# Mutating a minibinder against a DUF3515 domain-containing protein

The binder covers an exposed β-strand, several proline-containing loops and the start of a helix on the DUF3515 domain-containing protein of Actinomadura craniellae. It has 64 residues and meets this surface mainly with its first strand, the following loop and its helix. All structures and outcomes here come from a prediction model rather than from measurement, so real binding may differ.

Target sequence: MLAGLPAGCGAGAVQVPDTSPDPAAARLCAGLRLPARVHGQERRDVEPESPRTAAWGTPAIALRCGVPRPPLLRPTSQLVTVNGVNWFPQPPGRPVTFTAVGRQAYVEVTVPPRYHPAGDVLVELGDAIKTTVPELPEGRI

Starting binder: MITIDLNGRIKRGVKIDIEIAYSSDDGKYYVILKQEDDGKYRKIEAKDKDEAEYLKRLLEILLN

Backbone model:
């Protein structure tokens, strides 16, 4: 008679750390309209629940809106433009995390190595970011 | 900020050959992207061999 325990505790949900942006960035992040599928992977529930985080597939493609400025981001950092969004790849040895920069909130996207090409994920997420998270003035990142 | 623009190059099922080349003419390293289906290429200058290797790895992940 163990039917009283929630069946969904940790078993079906992706652990995605929440973010703590300032109020302006939090409002922008809450406005993101994210696709039901990314790279053919279905959206999954996340823990903790947050309007600023999302996950797709197993292993999870994860998005975290409102992360801090990446500590390694420098004015001379090499960026990649995909679908009109400038992305900062991390870590330098084997990039798996791509953070949208030069906008009023930092949006972190993690792409597990099995998903090829990883750029496809960035294409599919770019529209939501462009629509909802405005660019900073020219030259800021 | 130095940005590599990949718009229009990310396609599922299309392999892009990515190789490092050293040019003795100017003493510089390049990352060469050759798209299998049309034979065109792009050439990206790198500061040194380490940067070329980094760019090749990054572009492999993003494009292939």
């Amino acid at each position: 008679m163990l039917a009283g325990l929630p069946a969904g505790c940790g078993a079906g949900a992706v652990q995605v750390p929440d973010t703590s942006p300032d109020p302006a960035a939090a409002r922008l992040c809450a406005g993101l309209r994210l696709p039901a599928r990314v790279h053919g992977q279905e959206r999954r529930d996340v823990e903790p629940e947050s309007p600023r985080t999302a996950a797709w597939g197993t292993p999870a493609i994860a998005l975290r809106c409102g992360v801090p400025r990446p500590p390694l981001l420098r004015p001379t950092s090499q960026l990649v433009t995909v679908n009109g969004v400038n992305w900062f790849p991390q870590p330098p040895g084997r990039p798996v995390t791509f953070t949208a920069v030069g906008r009023q909130a930092y949006v972190e996207v993690t792409v597990p190595p099995r998903y090829h090409p990883a750029g496809d994920v960035l294409v599919e997420l770019g529209d939501a970011i462009k629509t909802t998270v405005p660019e900073l003035p020219e030259g800021r990142i | 900020m130095i940005t590599i623009d990949l718009n229009g190059r990310i396609k599922r099922g299309v392999k892009i050959d990515i190789e490092i080349a050293y040019s003795s003419d100017d003493g510089k390293y390049y990352v060469i992207l050759k798209q299998e289906d049309d034979g065109k290429y792009r050439k990206i200058e790198a500061k040194d061999k380490d940067e070329a290797e980094y760019l090749k790895r990054l572009l492999e992940i993003l494009l292939n």

Each candidate is made from the best design so far, called the template, and is compared with it. All mutations are in the binder.

## Candidate 1

With Lys11Arg, Tyr54Leu and Leu62Asn, computed binding goes down sharply. The model cannot place this candidate reliably, so its contacts are unknown. In the template, Lys11 only grazes target Pro117, Tyr54 rests against target Pro92, and Leu62 sits against target Val80 and Phe98. A polar amide may suit that last, hydrophobic patch poorly, but the three mutations cannot be separated. The starting design remains the template.

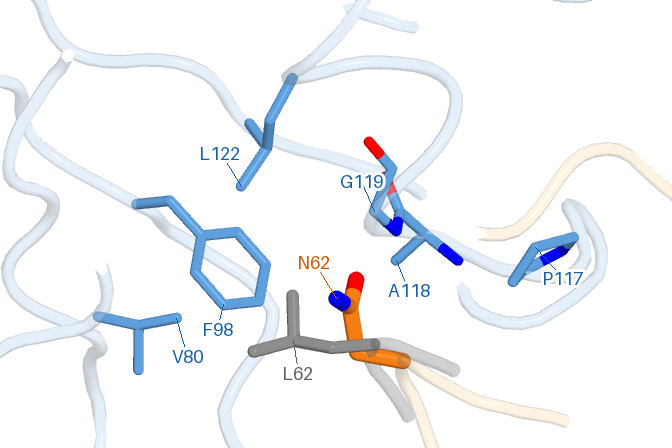
Leu62Asn, overlaid on the template's pose near target Val80, Phe98 and Gly119, with the old side chain gray, the new one orange and target residues blue. The close-ups each come from a single predicted structure, whose polar contacts are dashed; the discussion ignores those that don't recur across predictions.

## Candidate 2

Glu51Asn ranks better and becomes the template. The helix residue Glu51 has no lasting contact with the target, whereas Asn51 hydrogen-bonds to target Gln78. The shorter, neutral amide can both donate and accept hydrogen bonds, which probably suits a glutamine partner.

Elsewhere, binder Lys47 settles against Gln78, and binder Arg57 adds a hydrogen bond to the backbone of target Pro92 and leans on Gly93. Binder Ile2 loses its contacts with Gln78, and Thr3 eases away from target Thr81.

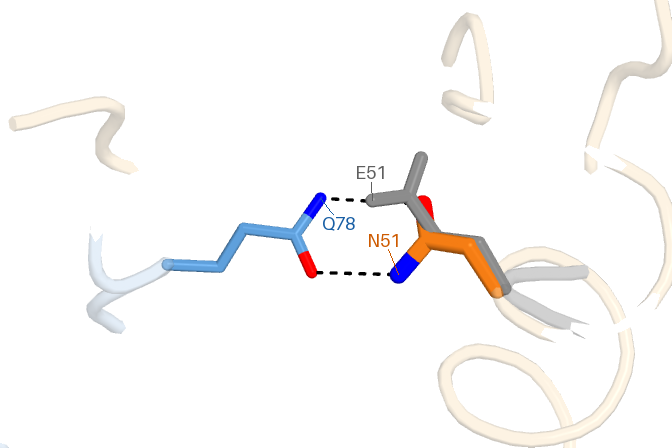
Glu51Asn beside target Gln78.

## Candidate 3

Combining Met1Phe, Ile2Thr and Asp5Asn sends computed binding up, and all three are carried into the template. Phe1 keeps the methionine's backbone hydrogen bond to target Pro75 and its contacts with Leu79 and Ile141, and also reaches target Gly139. Thr2 pairs with the backbone of target Ser77 and Leu79 just as Ile2 does, while position 5 still only brushes target Thr81. The ring's broader nonpolar surface is a plausible source of the gain, though this candidate does not isolate it.

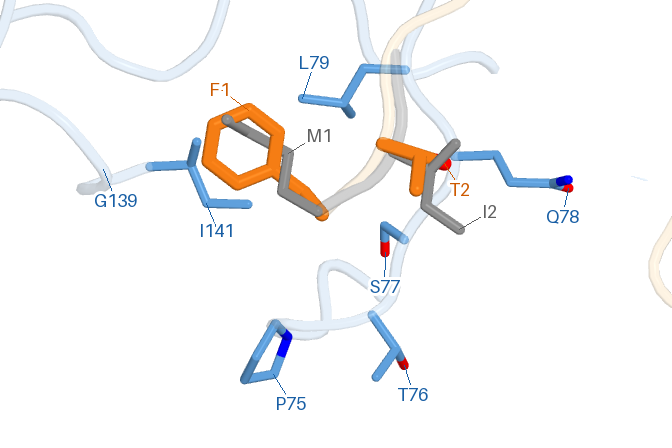
Met1Phe and Ile2Thr with target Pro75, Ser77, Leu79, Gly139 and Ile141.

## Candidate 4

Thr3Arg leaves the ranking about the same. In the binder's first strand, Thr3 lies at the fringe of target Leu79, Thr81 and Asn86, and the longer arginine makes fuller contact with Asn86. Binder Asn7 also gains a backbone hydrogen bond with Thr81. These additions bring no evident benefit, and the template is retained.

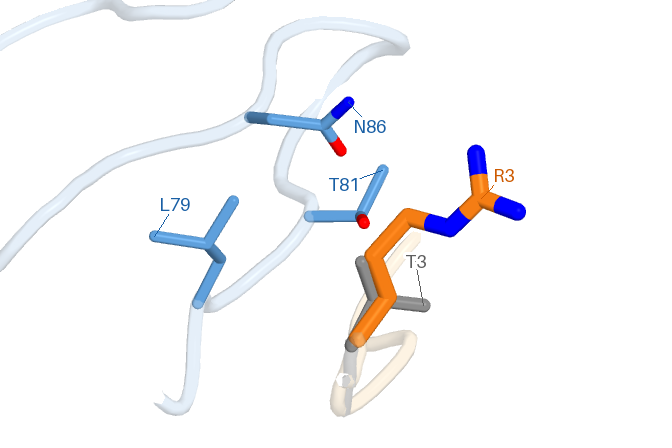
Thr3Arg near target Leu79, Thr81 and Asn86.

## Candidate 5

The candidate carrying Asn7Leu, Ile10Leu and Asn51Gln ranks worse and is set aside. Leucine's side chain cannot replace the hydrogen bonds from Asn7 to the backbone of target Asn83 and Gly84. Leu10 keeps target Gly119 and Val123 but loses Val82, Pro117 and Asp120, suggesting that isoleucine's branching fits better. Gln51, one carbon longer than asparagine, gives up the hydrogen bond to target Gln78.

Binder Thr2 and Thr3 gain hydrogen bonds to the target strand, while Arg12 loses target His39 and Lys47 loses Gln78. Any of the three mutations could account for the decline.

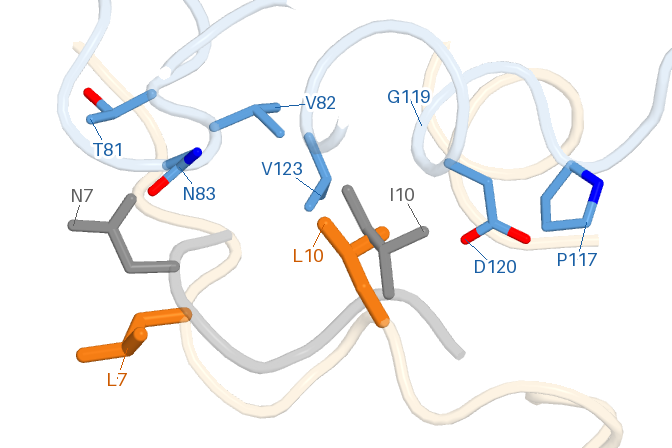
Ile10Leu and Asn7Leu with target Val82, Asn83, Pro117, Gly119, Asp120 and Val123.

## Candidate 6

Thr3Arg, Asn7Asp and Lys47Arg together leave computed binding essentially unchanged. Arg3 again meets target Asn86. Asp7 preserves the hydrogen bonds to the backbone of target Asn83 and Gly84 and lies closer against Asn83. Arg47 stays on target Gln78 and adds a hydrogen bond to the backbone of Thr76. Such exposed polar contacts compete with water, which may explain their small effect. None of the mutations is kept.

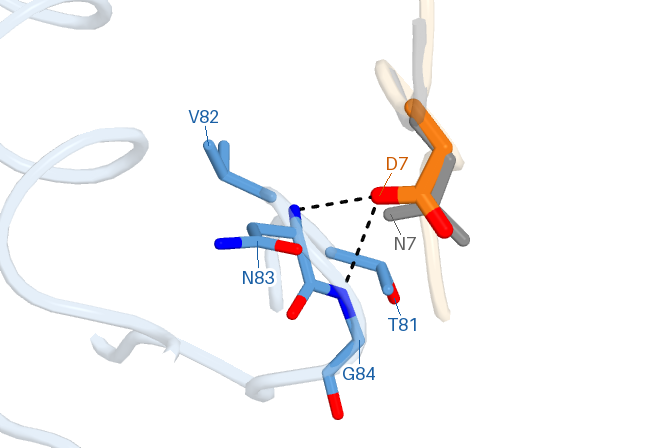
Asn7Asp beside target Thr81, Val82, Asn83 and Gly84.

## Candidate 7

On its own, Asn7Asp ranks level with the template, which stays in place. Aspartate has nearly the shape of asparagine and makes the same hydrogen bonds to the target backbone at Asn83 and Gly84. Closer contact with Asn83, and between binder Asn5 and target Thr81, adds no advantage. This loop position seems to accept a short polar side chain, charged or neutral.

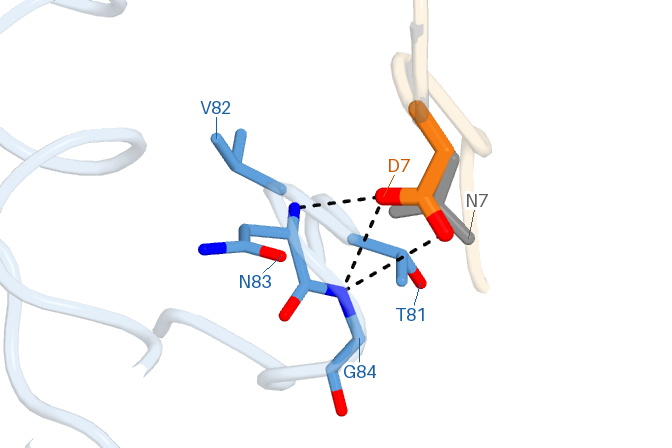
Asn7Asp with target Asn83 and Gly84 and the neighboring Thr81 and Val82.

## Candidate 8

Computed binding goes down with Thr2Ala, Arg12Leu and Ile61Leu, so the template stands. Ala2 maintains the backbone pairing with target Ser77 and Leu79. Leu12 trades the arginine's contacts with target His39 and Asp120 for Pro117. Leu61 remains on target Pro95 but shifts from Arg94 toward Phe98 and Ala118.

Nearby, binder Tyr54 slides from target Pro92 to Gly93, and Arg57 loses its hydrogen bond to Pro92 and its close fit against Gly93. A disturbed fit between the helix and this loop could explain the result, although no single mutation can be blamed.

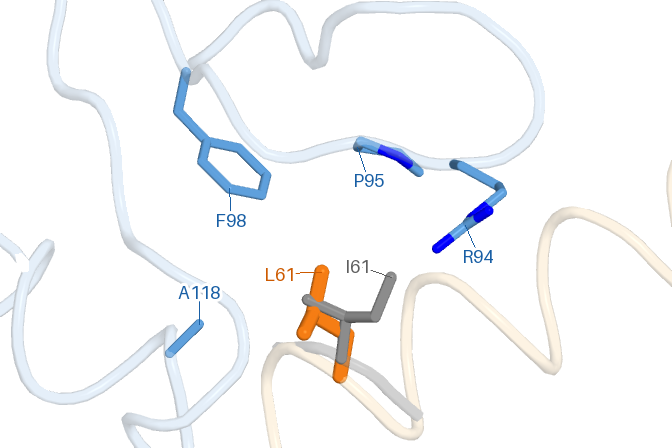
Ile61Leu among target Arg94, Pro95, Phe98 and Ala118.

## Candidate 9

Arg12Leu alone makes no appreciable difference to the ranking and is not adopted. Leu12 loses target His39 but lies against Pro117 and Asp120, and binder Leu62 gains target Ala118. A positive charge beside Asp120 therefore appears dispensable. The decline in candidate 8 more likely involves Thr2Ala, Ile61Leu or the combination of mutations.

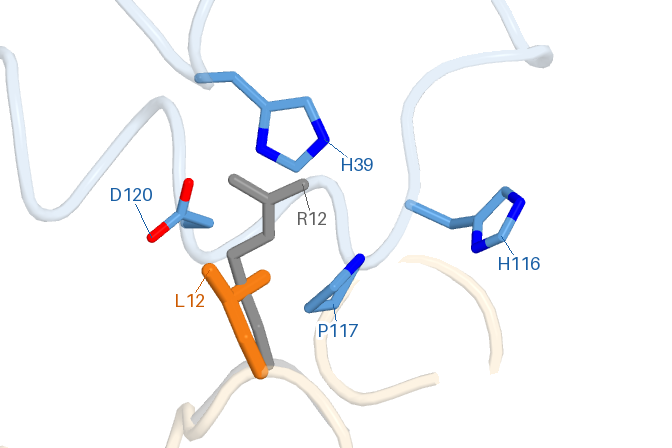
Arg12Leu near target His39, His116, Pro117 and Asp120.

## Candidate 10

For Tyr30His, computed binding holds steady. Position 30 lies in the binder's third strand, where neither ring makes a persistent contact with the target, so little effect is to be expected. The template keeps its tyrosine.

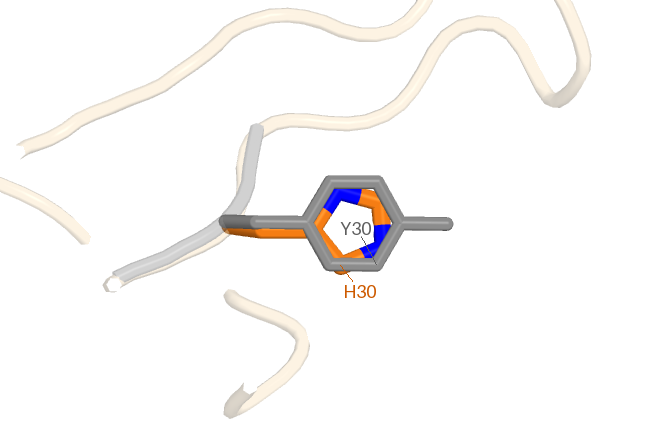
Tyr30His, with no target residue close enough to be drawn.

## Candidate 11

Leu55Gln ranks much like the template and is not carried forward. On the binder's helix, Leu55 only skims target Gln78, whereas Gln55 lies against it. Binder Ile4 also gains Gln78 while Lys47 loses it, and Thr3 and Leu58 draw closer to target Leu79 and Val80, respectively. This polar part of the target seems to tolerate either kind of side chain at position 55.

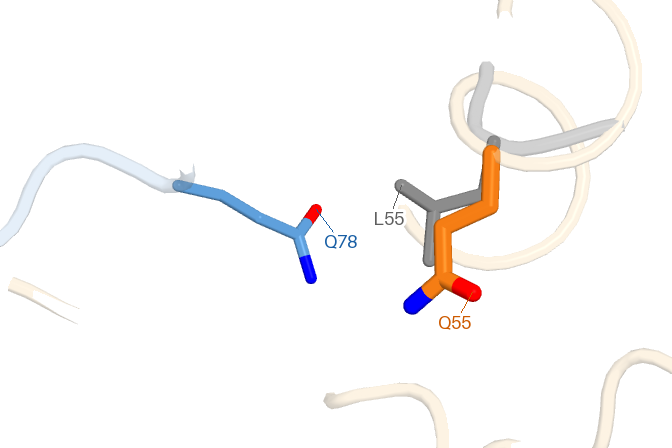
Leu55Gln next to target Gln78.

## Candidate 12

Lys11Glu, Lys47Glu and Ile61Val have no clear net effect on computed binding, and the template is unchanged. Position 11 stays at the edge of target Pro117, and Glu47 has only a glancing contact with target Gln78. The smaller Val61 keeps target Arg94 and the backbone hydrogen bond with Ala118 but loses Pro95, while binder Leu58 gains target Val80. Tolerance of both charge reversals suggests that neither lysine supplies an important electrostatic attraction.

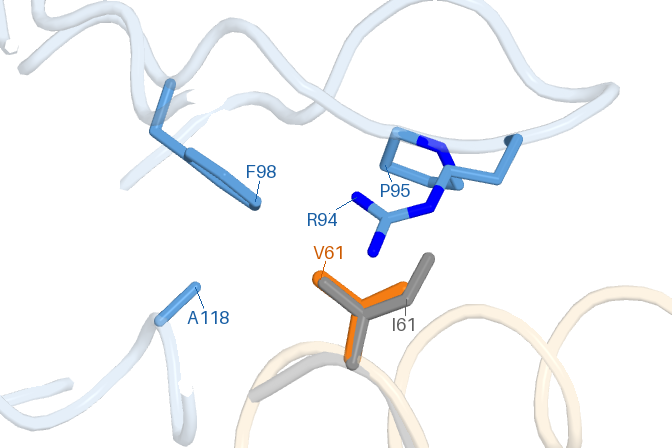
Ile61Val with target Arg94, Pro95, Phe98 and Ala118.

## Candidate 13

With Ile4Arg, Leu6Gly and Lys47Leu, the design ranks far worse and is discarded. No dependable binding arrangement is predicted. In the template, Ile4 pairs with the backbone of target Leu79 and Thr81, Leu6 pairs with Thr81 and covers Val80 and Val82, and Lys47 rests on target Gln78.

Glycine removes a hydrophobic side chain and loosens the backbone, while arginine brings bulk and charge into the paired strand. Either could disrupt the pairing, though a contribution from Lys47Leu is not excluded.

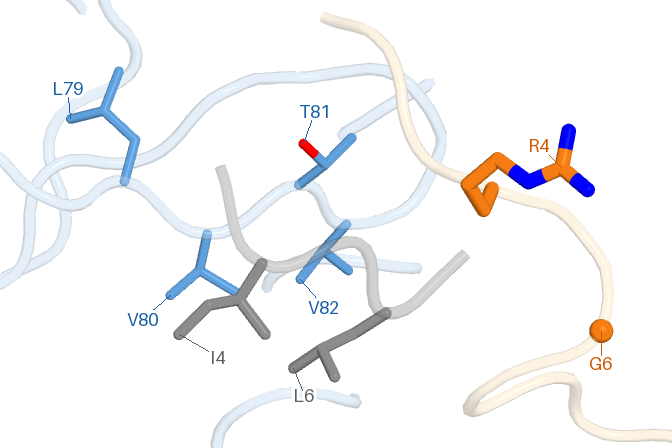
Leu6Gly and Ile4Arg, overlaid on the template's pose along target Leu79, Val80, Thr81 and Val82.

## Candidate 14

Tested singly, Ile61Val leaves computed binding about where it is, and the template keeps isoleucine. As in candidate 12, valine holds target Arg94 and Ala118 and lets go of Pro95, while binder Leu58 picks up target Val80. Valine shares isoleucine's β-branching and its contact with Arg94, both of which the leucine of candidate 8 lacks. This may matter more than size, although that leucine comes with other mutations.

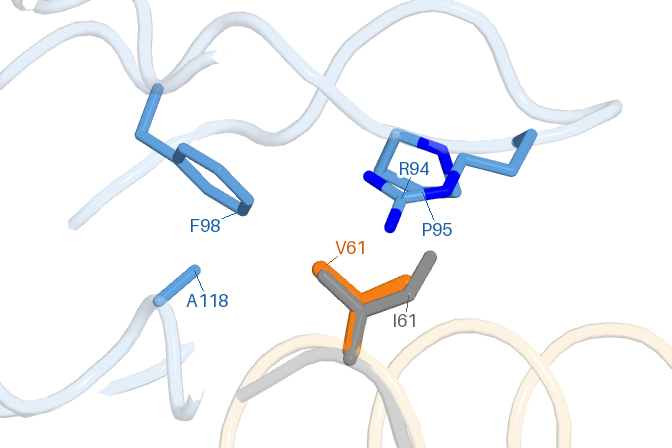
Ile61Val facing target Arg94, Pro95, Phe98 and Ala118.

## Candidate 15

Asn5Asp, which restores the starting residue, ranks about the same, so Asn5 stays. Both side chains make only marginal contact with target Thr81. The reversal suggests that the gain in candidate 3 comes from Met1Phe, Ile2Thr or both.

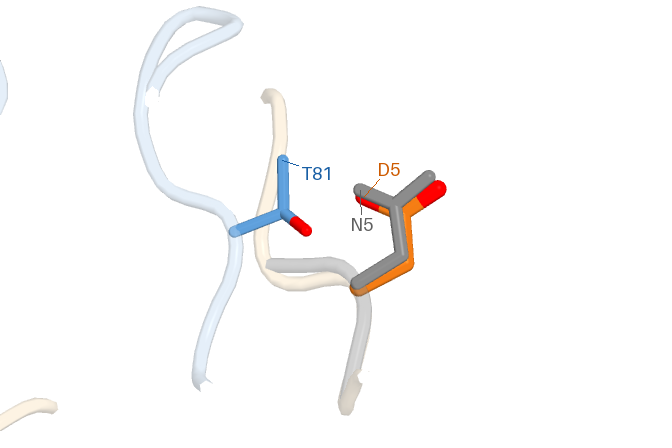
Asn5Asp beside target Thr81.

## Candidate 16

Arg12Tyr, Arg57Leu and Leu58Gln bring computed binding down and are not retained. Tyr12 touches target His39 but loses Asp120. Leu57 still meets target Gly93 but cannot form the arginine's hydrogen bonds to the backbone of Pro92 and Gly93. Gln58 keeps the leucine's place against target Pro89 and Pro95, setting a polar amide against nonpolar rings. Since position 12 tolerates leucine, the helix mutations are the likelier causes, but neither is tested alone.

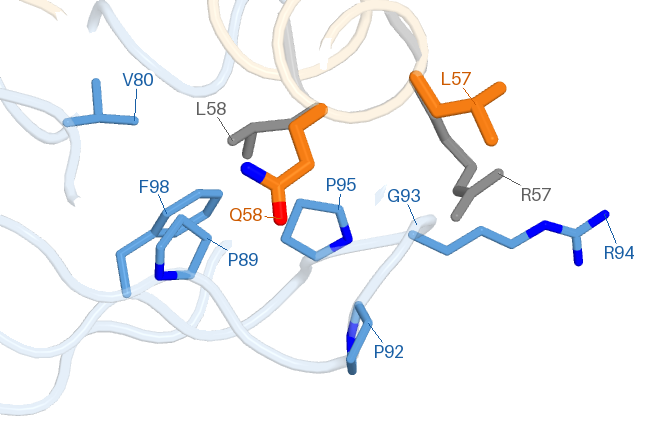
Leu58Gln and Arg57Leu with target Pro89, Pro92, Gly93 and Pro95.

## Candidate 17

The ranking is effectively unaltered by Lys47Met, and the template remains. Methionine has a weaker contact with target Gln78 than lysine does, while binder Thr3 moves against target Leu79 and hydrogen-bonds to Thr81. The changes may offset each other, or both may be minor. Position 47 again appears not to need a positive charge.

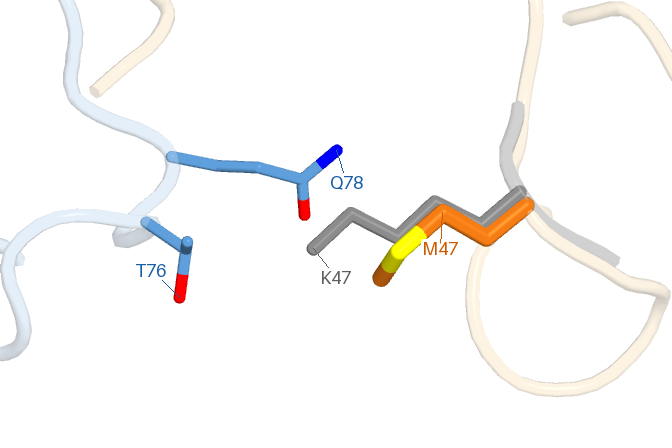
Lys47Met near target Thr76 and Gln78.

## Candidate 18

Tyr54Leu, Leu62Tyr and Asn64Ser make computed binding go down steeply, and the template is kept. Leu54 only grazes target Pro92 and Gly93, losing the tyrosine ring's contact with the proline. Tyr62 retains target Val80, Phe98 and Gly119 and extends to Val82, Pro89 and Leu122. Position 64 stays peripheral to target His116 and Pro117.

Although Tyr62 touches more of the target, binder Leu6 loses target Val82, Ile10 loses Pro117 and Lys47 loses Gln78, so the large ring may crowd the interface. Candidate 1 also changes Leu62 and carries Tyr54Leu, leaving the two positions' roles unresolved.

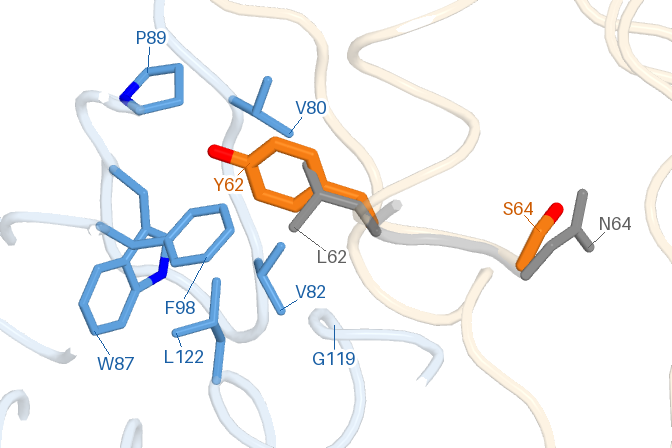
Leu62Tyr and Asn64Ser, with target Val80, Val82, Pro89, Phe98 and Leu122.

## Candidate 19

Lys47Arg by itself ranks on a par with the template and is not adopted. Arginine keeps the contact with target Gln78 and, as in candidate 6, hydrogen-bonds to the backbone of target Thr76. The extra bond from a flexible loop side chain apparently adds little.

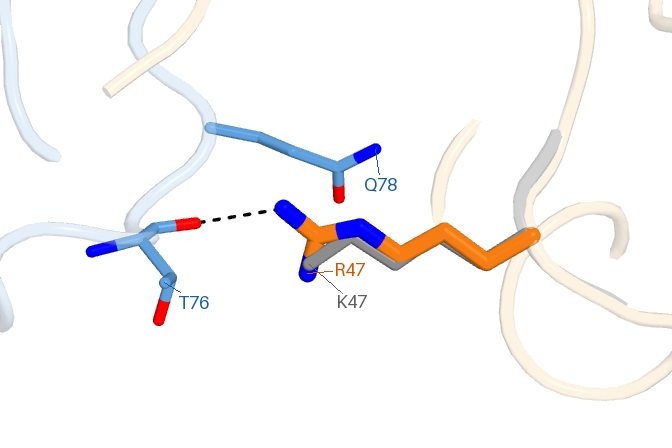
Lys47Arg with target Thr76 and Gln78.

## The resulting design

Candidate 3 is the best design overall. It carries Met1Phe, Ile2Thr, Asp5Asn and Glu51Asn, ranks better than the starting binder and has a confidently predicted interface.

Final binder: FTTINLNGRIKRGVKIDIEIAYSSDDGKYYVILKQEDDGKYRKIEAKDKDNAEYLKRLLEILLN

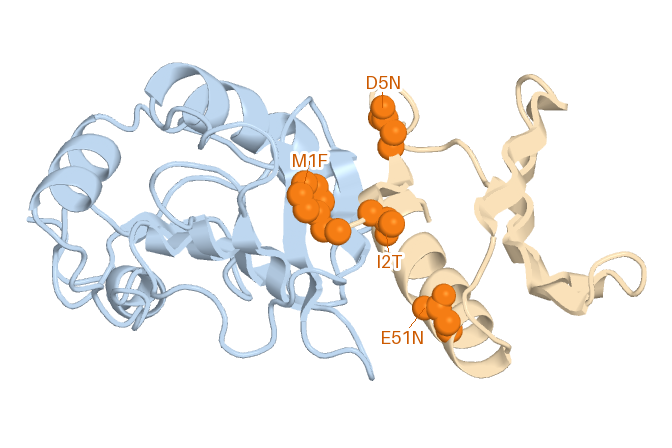
The whole final complex, with the target pale blue, the binder pale orange and the side chains that differ from the start as orange spheres.

## What the target wants from a binder

The predictions favor a binder whose residues 1, 2, 4 and 6 pair with the target backbone from Pro75 to Thr81. The favored strand begins with Phe1, against target Leu79, Gly139 and Ile141, and Thr2, and keeps hydrophobic Ile4 and Leu6. In the following loop, asparagine or aspartate at position 7 bonds to the target backbone at Asn83 and Gly84, and Ile10 fits between target Val82 and the start of the target helix.

On the binder's helix, the best-isolated gain is the short amide of Asn51 facing target Gln78. The predictions also favor keeping Tyr54 against target Pro92, Arg57 bonded to the backbone of Pro92 and Gly93, and Leu58 against Pro89 and Pro95. Isoleucine or valine suits position 61 beside target Arg94, and leucine suits position 62 against target Val80 and Phe98.

Binder positions 3, 5, 11, 12, 30, 47 and 55 tolerate substitution, and added contacts there bring no clear predicted gain. The changes to avoid are known only from combined mutations. They include charge or glycine at positions 4 and 6, loss of the hydrogen bonds at 7, 51 or 57, loss of the ring at 54, a polar side chain at 58, and a polar or much larger one at 62.